# Side-chain swaps in a nanobody against an InsH domain protein

The target is a transposase InsH N-terminal domain-containing protein from Sphingomonadaceae.

Target: MEPLYFVMAIMGCGDAGAVCEQARVEPIRYRTALECQAAMPEALARNSDLSFPEITGACQQQGMRMAKAKTRPRG

Starting nanobody: EVQLVESGGGLVQAGGSLRLFCAASGFTVSDDYMAWLRQAPGKRREWVATIAPSGSTYYADSVKDRFTISRDNAKNTVSLQMNSLKPEDTAIYFCARIFPPPGTPGLSSSMYWGQGTQVTVSS

A model of the two together, with the target as the first chain:
Amino acid sequence: MEPLYFVMAIMGCGDAGAVCEQARVEPIRYRTALECQAAMPEALARNSDLSFPEITGACQQQGMRMAKAKTRPRG
Amino acid sequence: EVQLVESGGGLVQAGGSLRLFCAASGFTVSDDYMAWLRQAPGKRREWVATIAPSGSTYYADSVKDRFTISRDNAKNTVSLQMNSLKPEDTAIYFCARIFPPPGTPGLSSSMYWGQGTQVTVSS
Repeated sequence: MEPLYFVMAIMGCGDAGAVCEQARVEPIRYRTALECQAAMPEALARNSDLSFPEITGACQQQGMRMAKAKTRPRG
Repeated sequence: EVQLVESGGGLVQAGGSLRLFCAASGFTVSDDYMAWLRQAPGKRREWVATIAPSGSTYYADSVKDRFTISRDNAKNTVSLQMNSLKPEDTAIYFCARIFPPPGTPGLSSSMYWGQGTQVTVSS
């Protein structure tokens, strides 16, 4: 079973945050949501090279969906 | 309406100093993380400096000890004092806002920036 962790997803968005798409997911793994949120200003600065009018950082939980029998698609 | 307007750019000789200003409207600068970014000709935009709501400051290694980010809450402005300027500091400098600040439960944060001000450092 993989332990719970968080990753920083960087979304590229249009004007006023409209119509966002995932532009990057940084490889660093955070143990807690708090650690990930604390790193968000630096992560946004690090990704300010992206060619979007606005970028959005989001902490995404990973590692909870490990049971083999529960990985089949639910539609 | 939220606006970020940069000013103070210009031509300066190497070794000189320049102070940039960012006038913010539609929000209070001390409530958010504020940053300076720059983009040199032919290069990708890069981070320069950040000031947190707490007042803590952070700098890219390339500008550390030469640049100082600060804010003036009475004027709702952020400034970048640039000393010991080098030709490689030549760039368009952008003021950026990170909103909402991290620590608000369950929220993501966005970064956006103004139109920029040109700084040119001659040899």

All structures and outcomes here are computed, not measured. Numbering runs sequentially along each chain rather than following an antibody scheme.

The target site comprises a helical face (Q37, M40, P41, L44, A45), a loop (S48 to P53) and a strand (E54 to C59). The nanobody's third hypervariable loop, CDR3, pairs with the strand through backbone hydrogen bonds and lays side chains on the helix, while framework residues meet the target's loop. All swaps are in the binder, and each design is compared with the baseline, the best design so far.

## S to G at position 109, Y to F at position 112

This pair is predicted to impair binding. In the baseline, S109 touches target M40 and pairs with the backbone of G57, while Y112 rests on target E54. The variant cannot be placed reliably, so added flexibility and lost hydroxyls are only possible causes.

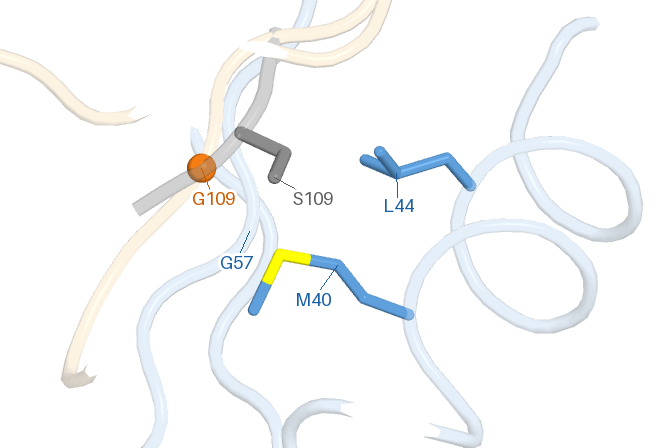
S to G at position 109 near target M40, L44 and G57, with the old side chain gray, the new residue orange and the target blue. In every panel, a dashed line is a polar contact in that particular model; the text counts only contacts that most of the models share.

## Y to W at position 33, M to W at position 111

With two new tryptophans, computed binding goes down sharply. Y33, in CDR1, originally lies on target P41, and M111 fits against target L44, A45 and I55. No dependable pose emerges. A rigid indole may not fit where flexible methionine does, though either swap could contribute.

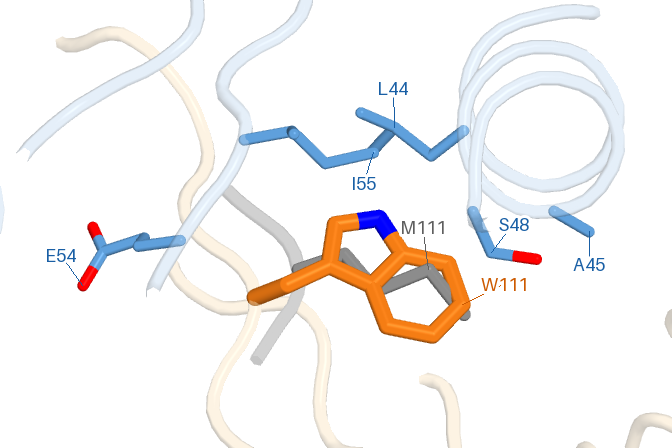
M to W at position 111, overlaid on the earlier pose, with target L44, A45 and I55.

## S to Y at position 110, M to L at position 111

Tyrosine and leucine together bring a predicted loss. The swaps replace a serine that hydrogen-bonds to target E54 and T56 and put a branched side chain in methionine's place. The pose is too uncertain to show which matters.

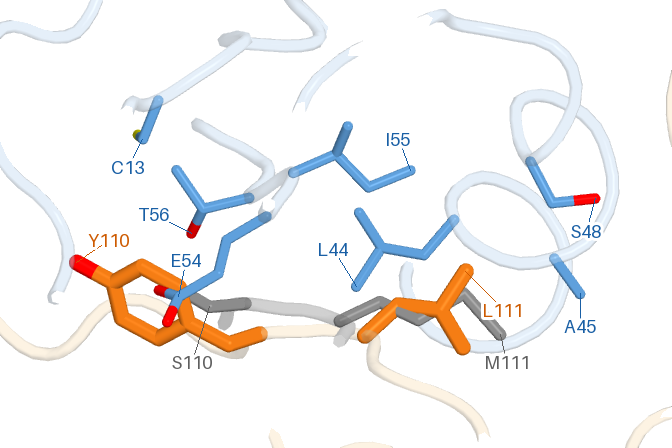
S to Y at position 110 and M to L at position 111, with target L44, E54, I55 and T56.

## Y to W at position 33, P to L at position 102

Computed binding goes down with these swaps. Both original residues touch target P41, and P102 also reaches Q37. Larger replacements might crowd the helix, but their contacts cannot be assigned.

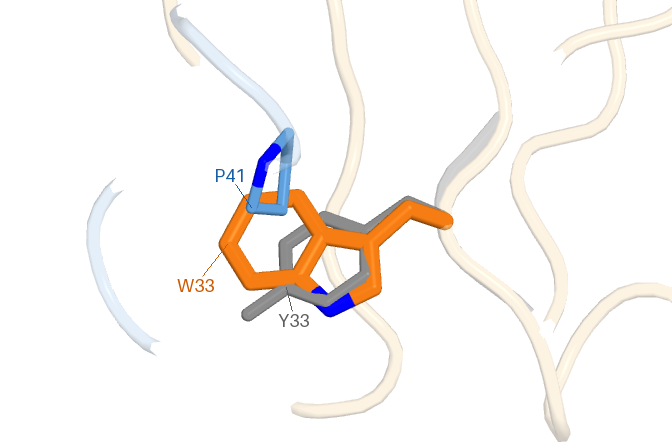
Y to W at position 33, beside target P41.

## S to Q at position 110

Glutamine alone causes a large predicted loss, and the binder finds no convincing placement. Glutamine can form hydrogen bonds too, so polarity alone seems insufficient beside target E54 and T56. Serine's short reach may matter.

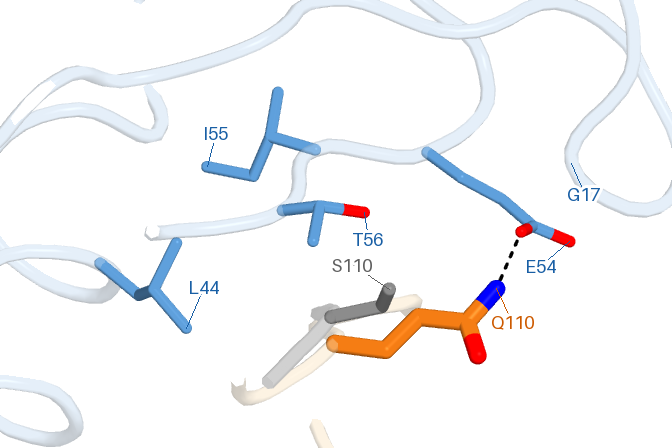
S to Q at position 110, with target E54, I55 and T56.

## S to G at position 108, M to Y at position 111

This combination is predicted to impair binding severely. It removes the side chain lying on target A58 and puts a ring where methionine meets target L44 and I55. With the new pose unresolved, poor fit is a plausible but unconfirmed cause.

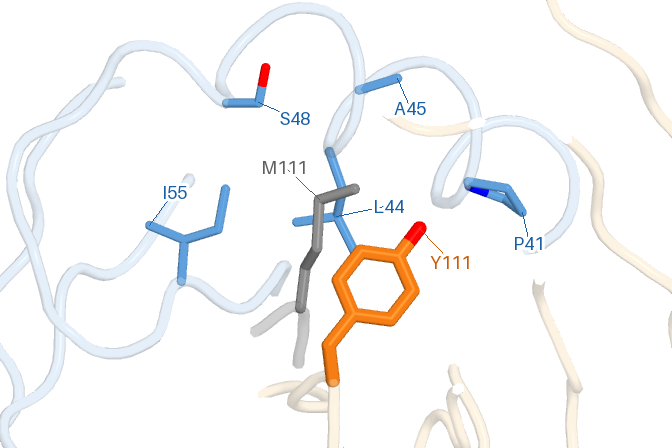
M to Y at position 111, with target L44, A45 and I55.

## S to L at position 110

Leucine sends computed binding far down and leaves no reliable pose. Its side chain cannot reproduce serine's hydrogen bonds to target E54 and T56. Since glutamine fares similarly, bulk may be the shared problem.

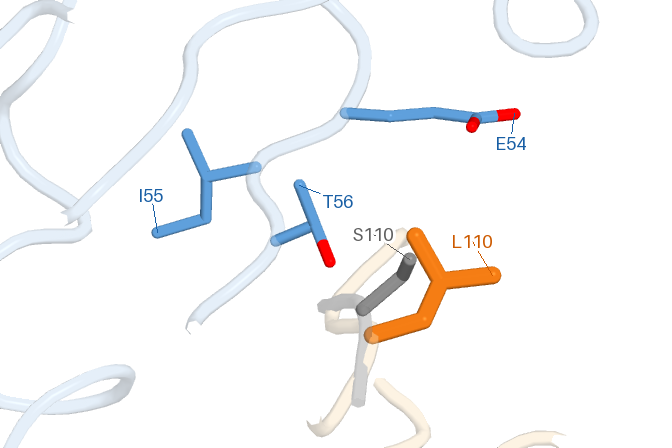
S to L at position 110, with target E54, I55 and T56.

## P to G at position 105, G to Y at position 106

These swaps yield a predicted gain, and both enter the baseline. Previously, P105 has no stable contact and G106 only grazes target Q37. Now G105 grazes Q37 and the Y106 backbone hydrogen-bonds to it. Binder L107 gains backbone pairing with target C59, although M111 loses its contact with target A45. Replacing proline may let CDR3 follow the strand further, but neither swap is tested alone.

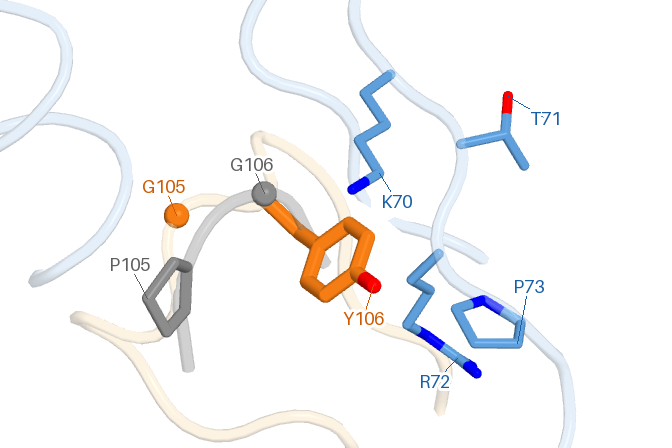
P to G at position 105 and G to Y at position 106, with target K70, T71, R72 and P73.

## P to Q at position 100, M to W at position 111

The result of this pair is a large predicted loss. P100 has no persistent target contact but may shape CDR3, whereas M111 sits directly on target L44 and I55. The variant has no trustworthy pose, as with the earlier ring substitutions at 111.

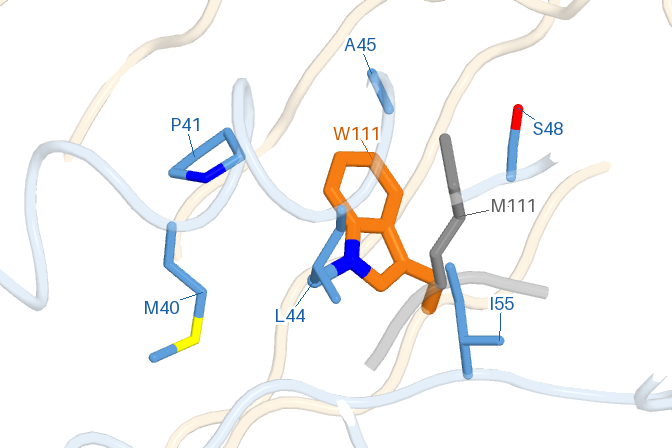
M to W at position 111, with target L44, A45 and I55.

## S to W at position 109

Tryptophan here is predicted to improve binding and is carried forward. W109 keeps serine's contact with target M40 and its backbone pairing with G57, and also reaches P41. The broad indole probably covers this nonpolar patch better.

Nearby, Y106 settles against target Q37, S108 hydrogen-bonds to the target G57 backbone, and M111 regains target A45. The gain comes despite P102 leaving the helix and L107 losing its packing against target Q37.

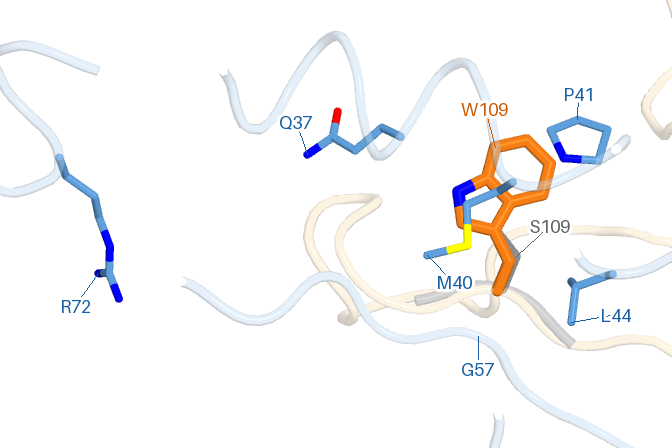
S to W at position 109, with target M40, P41 and G57.

## Y to L at position 112

Computed binding goes down steeply with this leucine. Like tyrosine, it lies against target E54, and the only contact lost is the hydrogen bond from binder S108 to target G57. The ring may help support CDR3, but the contacts do not explain so large an effect.

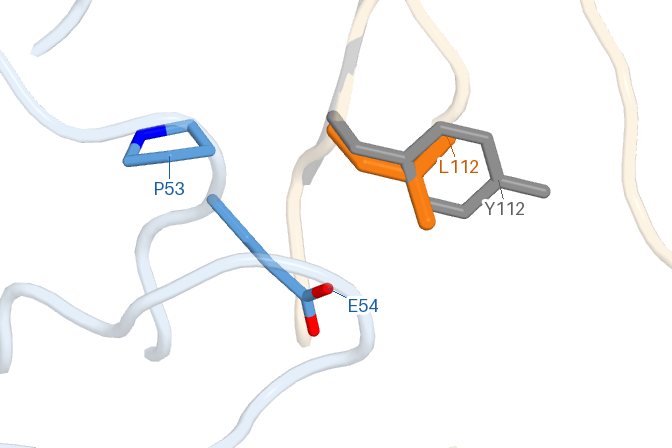
Y to L at position 112, with target P53 and E54.

## Y to N at position 106, S to M at position 110

Together these swaps are predicted to impair binding. Yet N106 stays against target Q37, and both its backbone and that of G105 gain hydrogen bonds to it. M110 rests on target T56, which serine only brushes in this baseline. The added contacts leave the loss unexplained.

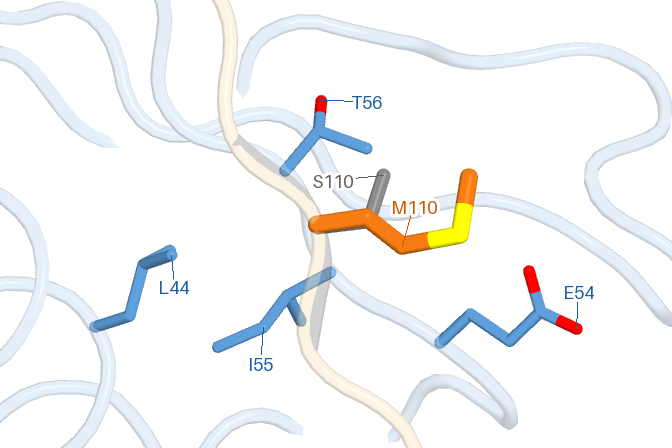
S to M at position 110, with target E54, I55 and T56.

## Y to L at position 106, M to N at position 111

A large predicted loss follows these swaps. In the baseline, Y106 touches target Q37 and M111 nestles among target L44, A45, S48 and I55. Short, polar asparagine seems ill suited to that mostly nonpolar site, although the pose is uncertain and leucine may contribute.

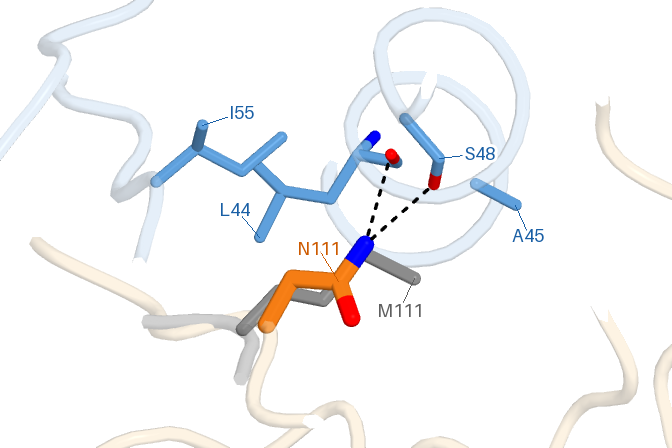
M to N at position 111, with target L44, A45, S48 and I55.

## M to H at position 111

Histidine by itself is predicted to impair binding greatly, and no credible pose remains. This design isolates position 111. A polar, rigid ring presumably cannot match methionine's pliable fit between helix and strand.

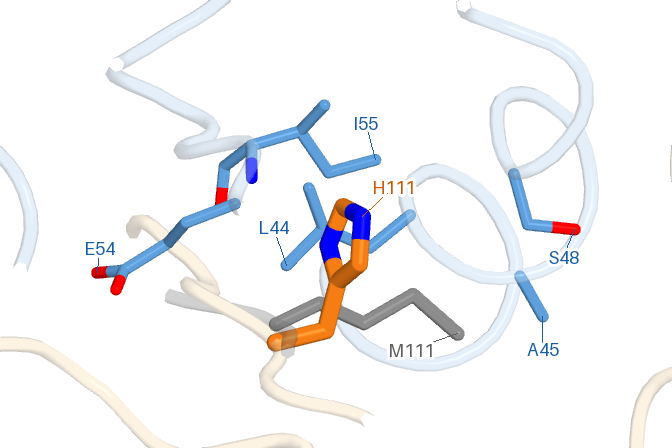
M to H at position 111, overlaid on the earlier pose, with target L44, A45, S48 and I55.

## Y to G at position 106, S to T at position 108

Computed binding goes up, and both swaps join the baseline. Their own contacts become lighter: G106 only skims target Q37, and T108 brushes target M40 and T56 to A58 without serine's hydrogen bond to G57. However, binder G105 gains a backbone hydrogen bond to Q37, and L107 packs there again. The benefit may come from the loop resettling, and it cannot be assigned to either swap.

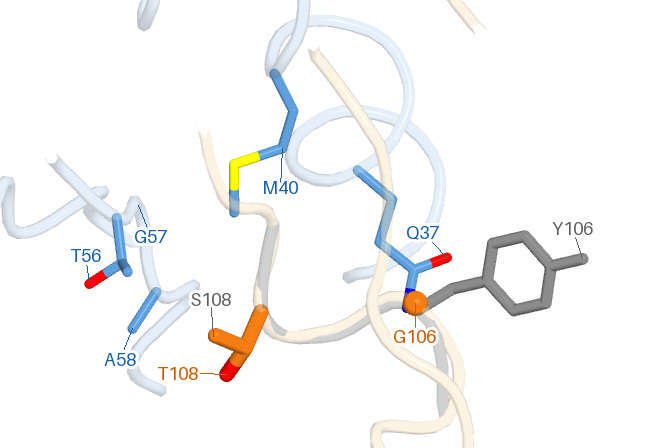
Y to G at position 106 and S to T at position 108, with target Q37, M40, G57 and A58.

## W to F at position 109, M to L at position 111

These conservative swaps produce a large predicted loss. F109 retains tryptophan's partners, while L111 keeps target L44 and I55 but misses A45 and S48. Binder I98 loses target L44, and G105 and L107 lose their contacts with target Q37, although S110 gains a hydrogen bond to target T56. Leucine's shorter reach, the smaller ring, or both may be responsible.

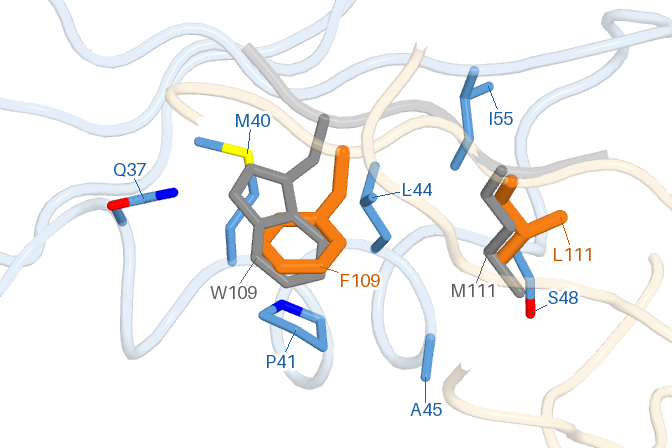
W to F at position 109 and M to L at position 111, with target M40, P41, L44, A45 and I55.

## The final design and what the target wants

The best design overall carries P to G at position 105, S to T at position 108 and S to W at position 109, with position 106 back at glycine. Its predicted gain over the start is large, and its interface is modelled with moderate confidence.

Final nanobody: EVQLVESGGGLVQAGGSLRLFCAASGFTVSDDYMAWLRQAPGKRREWVATIAPSGSTYYADSVKDRFTISRDNAKNTVSLQMNSLKPEDTAIYFCARIFPPPGTGGLTWSMYWGQGTQVTVSS

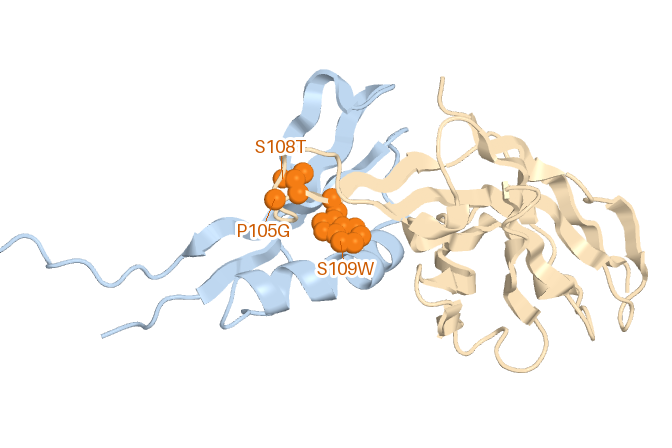
The final complex, with the target pale blue, the binder pale orange and side chains that differ from the start as orange spheres.

The predictions favor a CDR3 whose backbone pairs with the target strand, joining binder L107, W109 and M111 to target C59, G57 and I55, respectively. Around it, binder Y33, I98 and W47 rest on the helix, L37, R44 and R45 meet the target's loop, and W113 touches target I55.

The preferred side chains are a broad aromatic at 109 over target M40 and P41, flexible, nonpolar methionine at 111 between helix and strand, small serine at 110, and tyrosine at 112 against target E54. Glycines at 105 and 106 and threonine at 108 are supported only in combination. The predictions disfavor bulk at 110, leucine at 112 and histidine at 111, and every other replacement of M111, each tested with a second swap, also accompanies a predicted loss.